User: The target is a bacterial thioesterase. How does the starting minibinder sit on it?

Target: MAEPVLTYRGVVHPWHCDHMGHMNVMWYSGKFDEATWNLFAELGITADYLRSASRGMAAVEQHITYQRELFPGDTVTVHTELLEVRDKVLKARHTMRTGSGETAAVMILTAVHLDTGPRRATPMPPAVLKTARDLLPAA

Starting binder: SLEHTTRLSEDGIIRVEARDDAGNTLVLEVPDSADYMTVVAEDENLTIQLVKVGFRIFVYVRRN

Predicted structure:
Amino acid sequence: MAEPVLTYRGVVHPWHCDHMGHMNVMWYSGKFDEATWNLFAELGITADYLRSASRGMAAVEQHITYQRELFPGDTVTVHTELLEVRDKVLKARHTMRTGSGETAAVMILTAVHLDTGPRRATPMPPAVLKTARDLLPAA
Amino acid sequence: SLEHTTRLSEDGIIRVEARDDAGNTLVLEVPDSADYMTVVAEDENLTIQLVKVGFRIFVYVRRN
Repeated sequence: MAEPVLTYRGVVHPWHCDHMGHMNVMWYSGKFDEATWNLFAELGITADYLRSASRGMAAVEQHITYQRELFPGDTVTVHTELLEVRDKVLKARHTMRTGSGETAAVMILTAVHLDTGPRRATPMPPAVLKTARDLLPAA
Repeated sequence: SLEHTTRLSEDGIIRVEARDDAGNTLVLEVPDSADYMTVVAEDENLTIQLVKVGFRIFVYVRRN
């Protein structure tokens, strides 16, 4: 059973907004970044793992489309679906929604697992790959 | 709507392309040459700010 993972839940705060009164696109990026790290944690790719194993996750491609402005007080969720899992690569879609369920922004992310010494792509641990493949939607 | 794409090539070039719904585009290209860097590109319509911290790349795009 592959369902989108809730990877972020929050509220738009006044300090997230520009002088025009709507959420600055910086904070869309920040919320998507939090969602990405929560996805990685769900897979076992934690900060502790990356540090201890000398590994990194590099975003090699990101595509973000903004569809709705958000305002102070709006609630926000991000749900994440894995689109592709390869030995060294994850592809995911983050969907940011308003409290009423309408899509506010979408991000497609391609991330590569790296050995930080040589800065070279290297396979993710088998347990991580198993968890990721279990989260893929059925084709 | 506003959209943007960030791509890190195998040659170590970070390319950001931003587009708005009026047809304006702006491109920023920069070598991935440091663990920390901030780069800004701007024209009359759009601003791109890229902040890199280690392997994390944050891209901020706004209409001017």

Advisor: All structures and binding effects here are computed, not measured. The binder's first strand pairs, backbone to backbone, with the target strand running from Val60 to Tyr66. Its sixth strand lies against target helix residues Met26, Ser29, Asp33 and Trp37.

User: The first step is T6N+F55D in the binder. Thr6 pairs with target Gln62, and loop residue Phe55 rests on target Ala58, Leu114, Thr116 and Arg119. What happens?

Advisor: Predicted binding is about the same, so the start remains the current lead. Asn6 adds a hydrogen bond to target Gln62, while Asp55 finds no steady partner. Gains and losses may cancel.

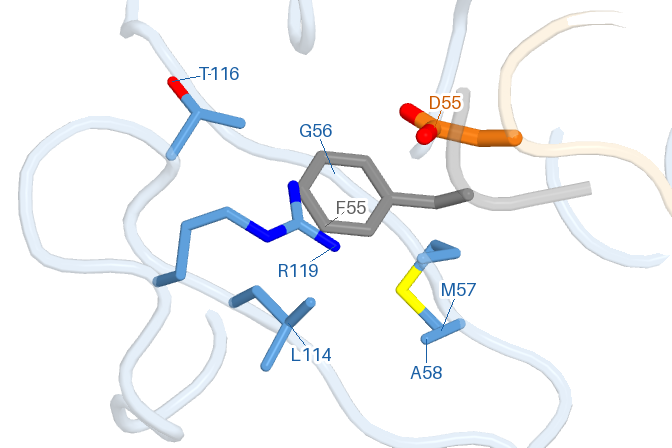
F55D near target Ala58, Leu114, Thr116 and Arg119, with the old side chain gray, the new one orange and target residues blue. Dashes in these pictures mark polar contacts in a single prediction; a bond that most other predictions lack is treated as absent in the text.

User: What about R7F+Y60W? Binder Arg7 forms a salt bridge with target Glu61, and Tyr60 touches target Met26 and Ser29.

Advisor: The modelled interaction hardly changes, and neither replacement is kept. Phe7 lies against target Glu61, and Trp60 against target Val25 and Met26. New packing may offset the lost salt bridge.

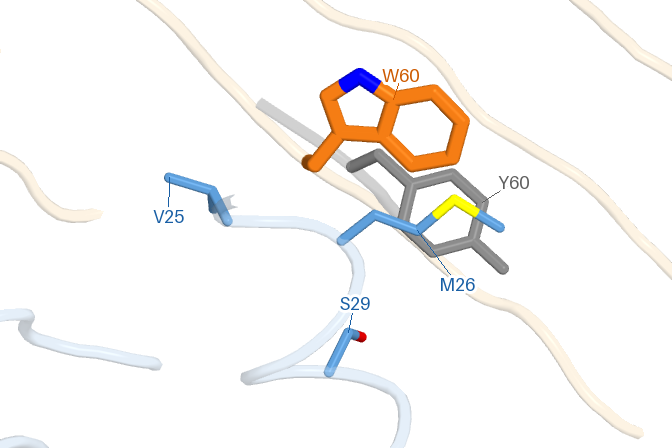
Y60W with target Val25, Met26 and Ser29.

User: And L2G? Binder Leu2 meets target Tyr66 through backbone hydrogen bonding and packing.

Advisor: This variant is predicted to bind more weakly and is dropped. It has no reliable pose. Glycine probably removes cover from the aromatic ring and loosens the strand's end.

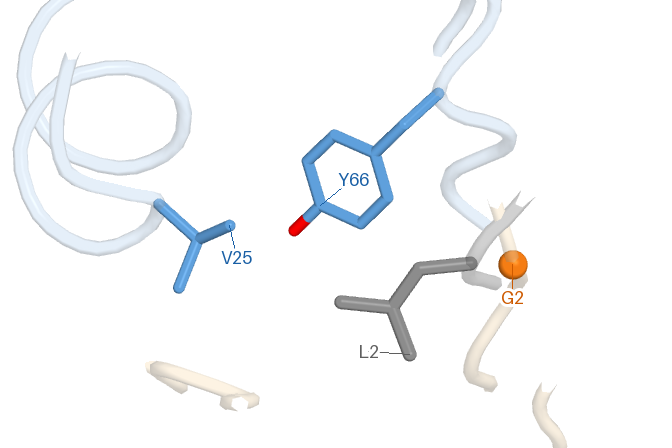
L2G with target Val25 and Tyr66.

User: How does F58I fare, given that binder Phe58 leans on target Asp33?

Advisor: Predicted binding holds level, and Phe58 stays. Isoleucine reaches the same target residue, suggesting that a ring is not essential in this design.

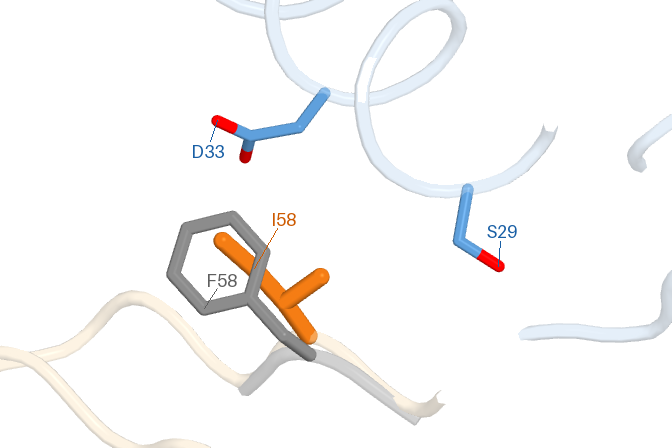
F58I with target Ser29 and Asp33.

User: Next is E3L+V61I. Binder Glu3 hydrogen-bonds to target His63 and touches Thr65, while binder Val61 grazes target Val25.

Advisor: There is little change in the modelled interaction, so both are set aside. Leu3 only brushes target residues 64 to 66, and Ile61 still just grazes target Val25. The contacts don't explain why losing the hydrogen bond is tolerated.

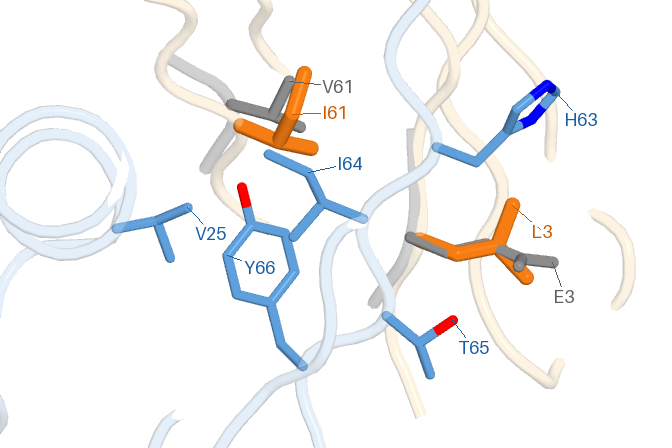
E3L+V61I with target Val25, His63, Thr65 and Tyr66.

User: What of F55W+Y60F? Binder Phe55 covers the target patch around Leu114, and Tyr60 sits on target Met26 and Ser29.

Advisor: The pair is predicted to bind about as tightly as the current lead, which stands. Trp55 touches target Leu114, Thr116 and Arg119, and Phe60 keeps the tyrosine's partners. These aromatic rings appear to do similar jobs.

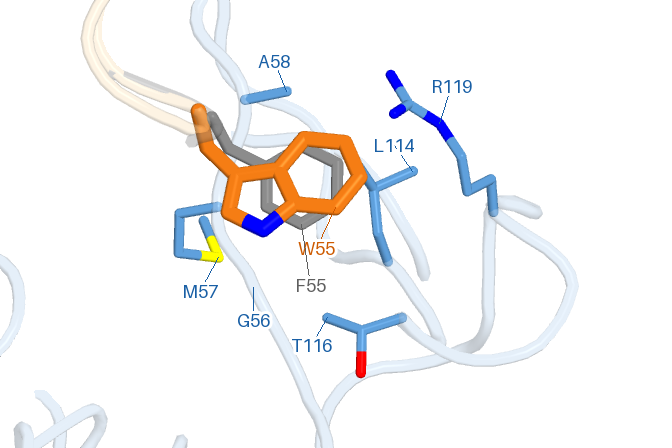
F55W with target Ala58, Leu114, Thr116 and Arg119.

User: Then H4N+Y60R? Binder His4 pairs with target Ile64, hydrogen-bonds to Tyr66 and packs against both. Binder Tyr60 still contacts target Met26 and Ser29.

Advisor: The modelled interaction gets stronger, making this the current lead. Asn4 preserves the strand pairing and the contacts with target Tyr66. Arg60 hydrogen-bonds to the backbone of target Asn24 and lies along Asn24 and Val25. A long hydrogen-bond donor may suit that spot, but this step cannot separate the two replacements.

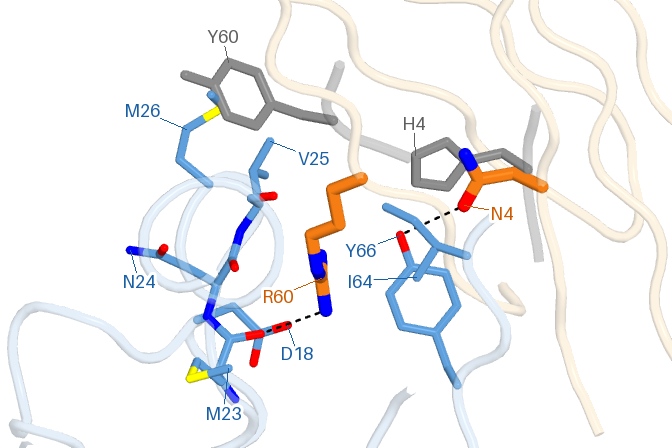
H4N+Y60R with target Asn24, Val25, Ile64 and Tyr66.

User: What does R56F+V59M do? Binder Arg56 has a salt bridge with target Asp33, and the Val59 backbone hydrogen-bonds to target Ser29.

Advisor: Predicted binding becomes much weaker, so the pair is discarded. No dependable pose emerges. Phenylalanine cannot pair with the aspartate's charge, a plausible cause, though Met59 may contribute.

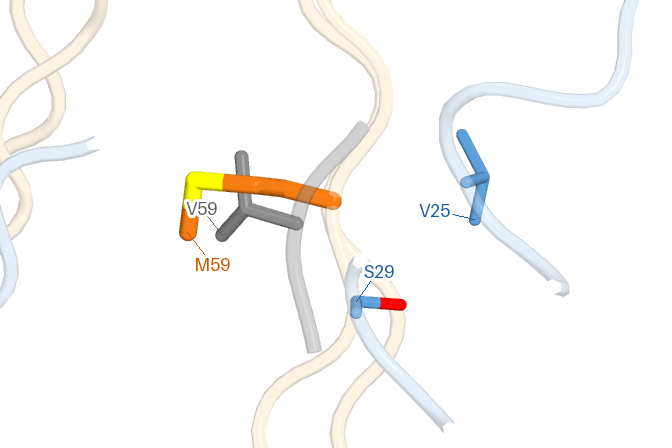
V59M with target Val25 and Ser29.

User: And F55G? In the current lead, binder Phe55 touches target Ala58, Leu114 and Thr116.

Advisor: The design is predicted to bind more tightly and becomes the current lead. Gly55 has no steady target contact, but binder Glu3, Thr5 and Arg60 gain packing against target His63, Glu61 and Tyr28, respectively. Glycine can adopt backbone angles that other residues resist, so it may let the loop relax and the neighboring strands settle.

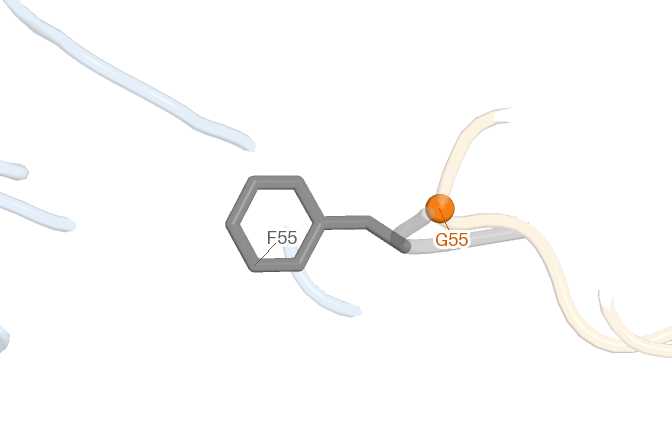
F55G with the old binder laid onto the new pose and no target residue close enough to draw.

User: Now E3L+F58P. Binder Glu3 hydrogen-bonds to target His63 and touches Thr65, and Phe58 spans target Val25, Ser29, Gly30 and Asp33.

Advisor: The modelled interaction gets far weaker, and the current lead stays. The variant has no trustworthy pose. Proline lacks a backbone NH and often disrupts strands, but losing Glu3 could also be responsible.

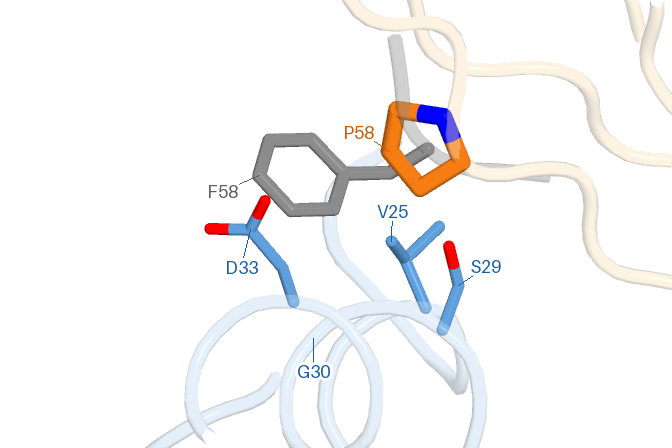
F58P laid onto the earlier design's pose, with target Val25, Ser29, Gly30 and Asp33.

User: What about R60K? Binder Arg60 lies against target Asn24, Val25 and Tyr28.

Advisor: Lysine is predicted to bind more weakly, so arginine remains. Lys60 reaches target Asn24 and Val25 but not Tyr28, and binder Glu3 loses contact with target Thr65. Charge alone seems insufficient, and arginine's broad, flat tip may matter.

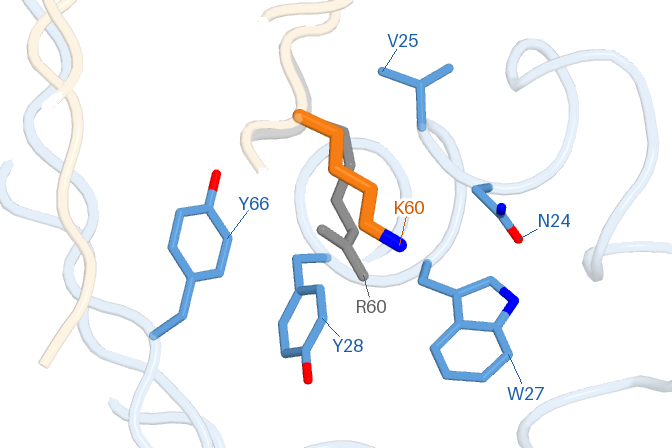
R60K with target Asn24, Val25 and Tyr28.

User: How about T5S+R56M? Binder Thr5 touches target Glu61, while Arg56 forms a salt bridge with target Asp33 and rests on Trp37.

Advisor: The result is a much weaker modelled interaction, and neither is kept. The binder shifts to another pose, with Met56 against target Trp37, Phe40 and Leu50, and Ser5 scarcely reaching the target. Both pairs that remove Arg56 fare badly, suggesting that its salt bridge positions the binder, although neither isolates it.

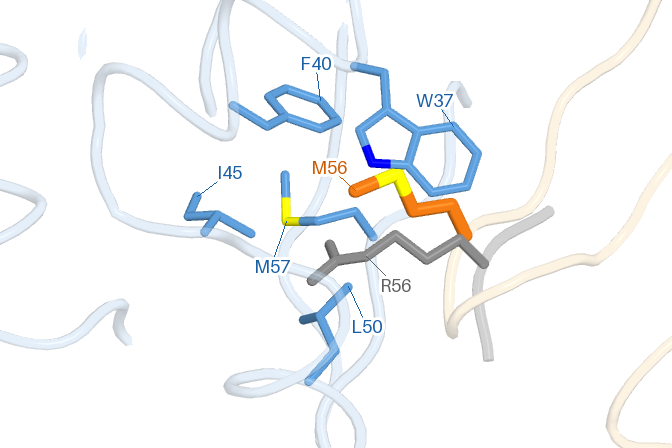
R56M with the old binder laid onto the new pose, near target Trp37, Phe40 and Leu50.

User: And V51T? Binder Val51, on the fifth strand, contacts target His22.

Advisor: Predicted binding weakens, so valine stays. Thr51 still meets target His22, but binder Arg60 loses contact with target Tyr28. Threonine has nearly the same shape, so its polar hydroxyl is the likely liability.

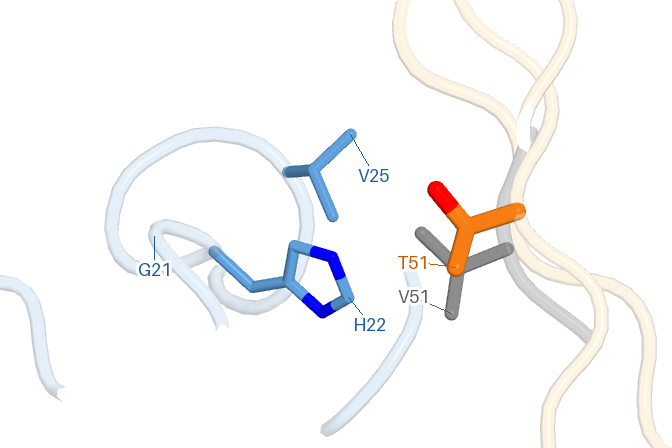
V51T with target Gly21, His22 and Val25.

User: What happens with N4H+V59T? Binder Asn4 pairs with target Ile64 and hydrogen-bonds to Tyr66, and the Val59 backbone bonds to target Ser29.

Advisor: This pair is predicted to bind more weakly and is not carried forward. Those hydrogen bonds all survive, and His4 even adds packing on target Ile64, so the contacts don't account for the decline.

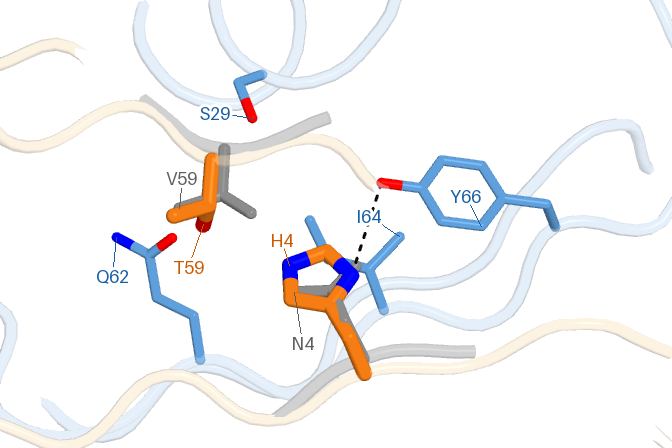
N4H+V59T with target Ser29, Gln62, Ile64 and Tyr66.

User: Then T6L+V59F? Binder Thr6 and Val59 use their backbones to bond with target Gln62 and Ser29, respectively.

Advisor: The modelled interaction gets stronger, and this becomes the current lead. Both backbone bonds persist, Phe59 now packs against target Gln62 and Ile64, and binder Thr5 gains contact with target His63. The ring plausibly fills space between the target's helix and strand, though Leu6 may also help by favoring strand geometry.

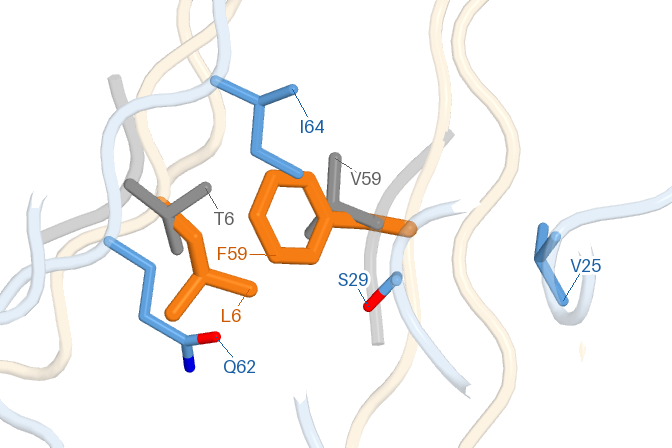
T6L+V59F with target Val25, Ser29, Gln62 and Ile64.

User: What about Q49F+G55D? Binder Gln49 rests on target Met23, while Gly55 has no steady target partner.

Advisor: Binding is predicted to be much weaker, so the current lead holds. No convincing pose is found. The ring may crowd the target loop, or aspartate may restrict the binder's loop. Asp55 was tolerated alongside T6N, but it replaced phenylalanine there.

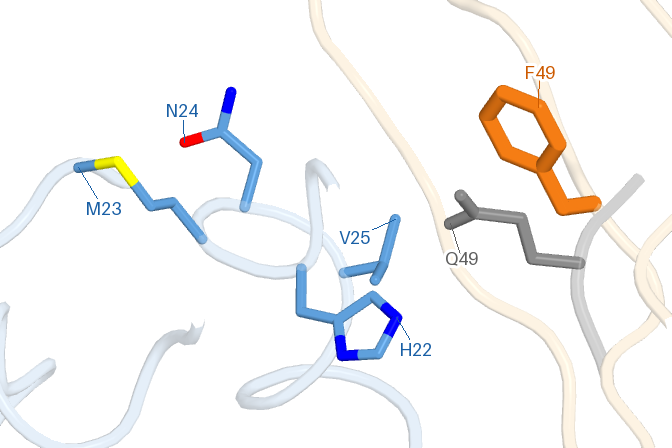
Q49F with target His22, Met23, Asn24 and Val25.

User: And N4H+L6N? Binder Asn4 engages target Ile64 and Tyr66, and Leu6 pairs with target Gln62.

Advisor: The modelled interaction gets far weaker, and the pair is dropped. His4 packs on target Ile64 and Asn6 adds a hydrogen bond to target Gln62. However, binder Glu3 and Thr5 lose their packing on target His63, and binder Val51 leaves target Val25. The strand may sit less snugly, with either replacement potentially responsible.

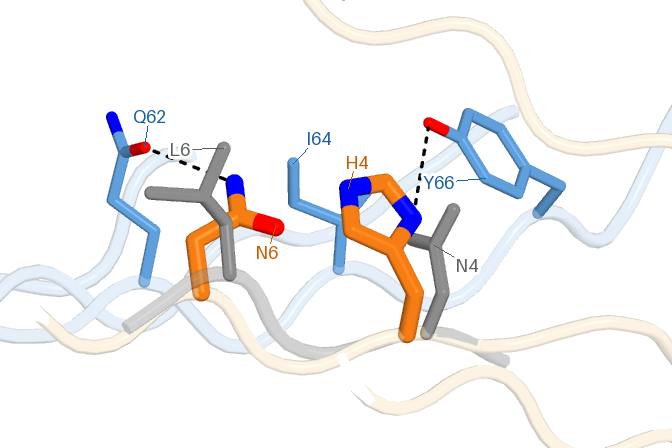
N4H+L6N with target Gln62, Ile64 and Tyr66.

User: What does E3L do alone? Binder Glu3 hydrogen-bonds to target His63 and packs against it.

Advisor: The variant is predicted to bind much more weakly, so Glu3 stays. There is no reliable pose, perhaps because leucine cannot hydrogen-bond to the histidine. E3L was tolerated with V61I in the starting design, so its cost apparently depends on the surrounding sequence. It might also explain the E3L+F58P result without proline being at fault.

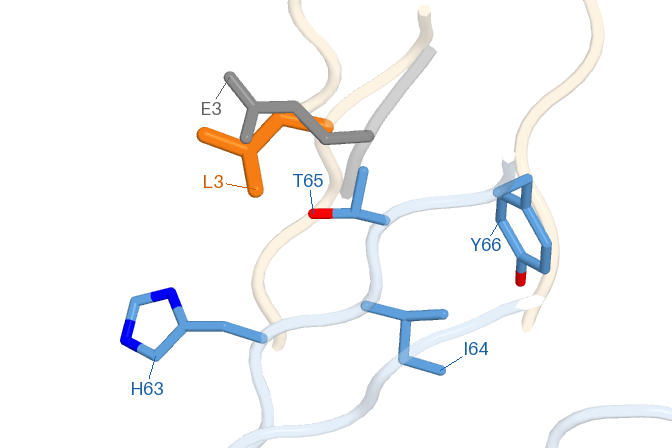
E3L with target His63, Ile64, Thr65 and Tyr66.

User: Which design comes out best overall?

Advisor: The one carrying H4N+T6L+F55G+V59F+Y60R. It is predicted to bind far more tightly than the start, with a confidently modelled interface.

Final binder: SLENTLRLSEDGIIRVEARDDAGNTLVLEVPDSADYMTVVAEDENLTIQLVKVGGRIFFRVRRN

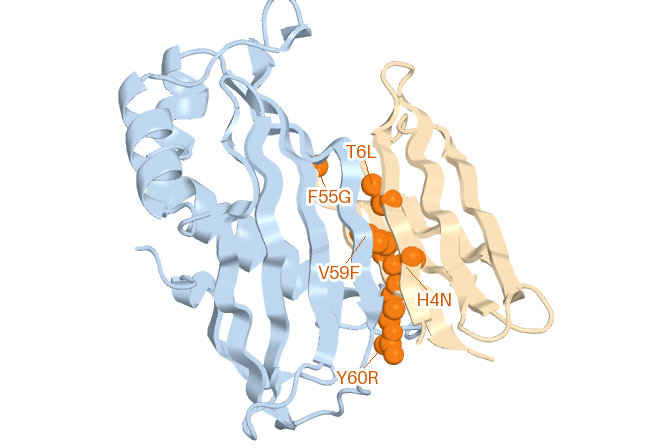
The whole final complex, with the target pale blue, the binder pale orange and side chains that differ from the start as orange spheres.

User: So what does this target want from a binder?

Advisor: The predictions favor a strand that pairs with target Val60, Gln62, Ile64 and Tyr66. Along it, they favor binder Leu2 covering target Tyr66 and Glu3 hydrogen-bonding to target His63. Asn4 and Leu6 belong to the best combination, though neither was tested alone.

On the sixth strand, they favor binder Arg56 beside target Asp33, a hydrophobic residue at 58 against the helix, and Phe59 reaching target Gln62 and Ile64. The evidence for Arg56 and Phe59 also comes from paired replacements. Binder position 60 prefers arginine to lysine, and in the final design it packs on target Met23, Val25, Tyr28 and Tyr66 and forms a salt bridge with Glu69. Nonpolar Val51 and a flexible Gly55 complete the binder's favored pattern.

The predictions argue against glycine at binder position 2, leucine at 3, threonine at 51 and, less certainly, hydrophobic replacements at 56. Extra contacts are not a goal in themselves, since giving up the patch around target Leu114 with F55G strengthens the modelled interaction.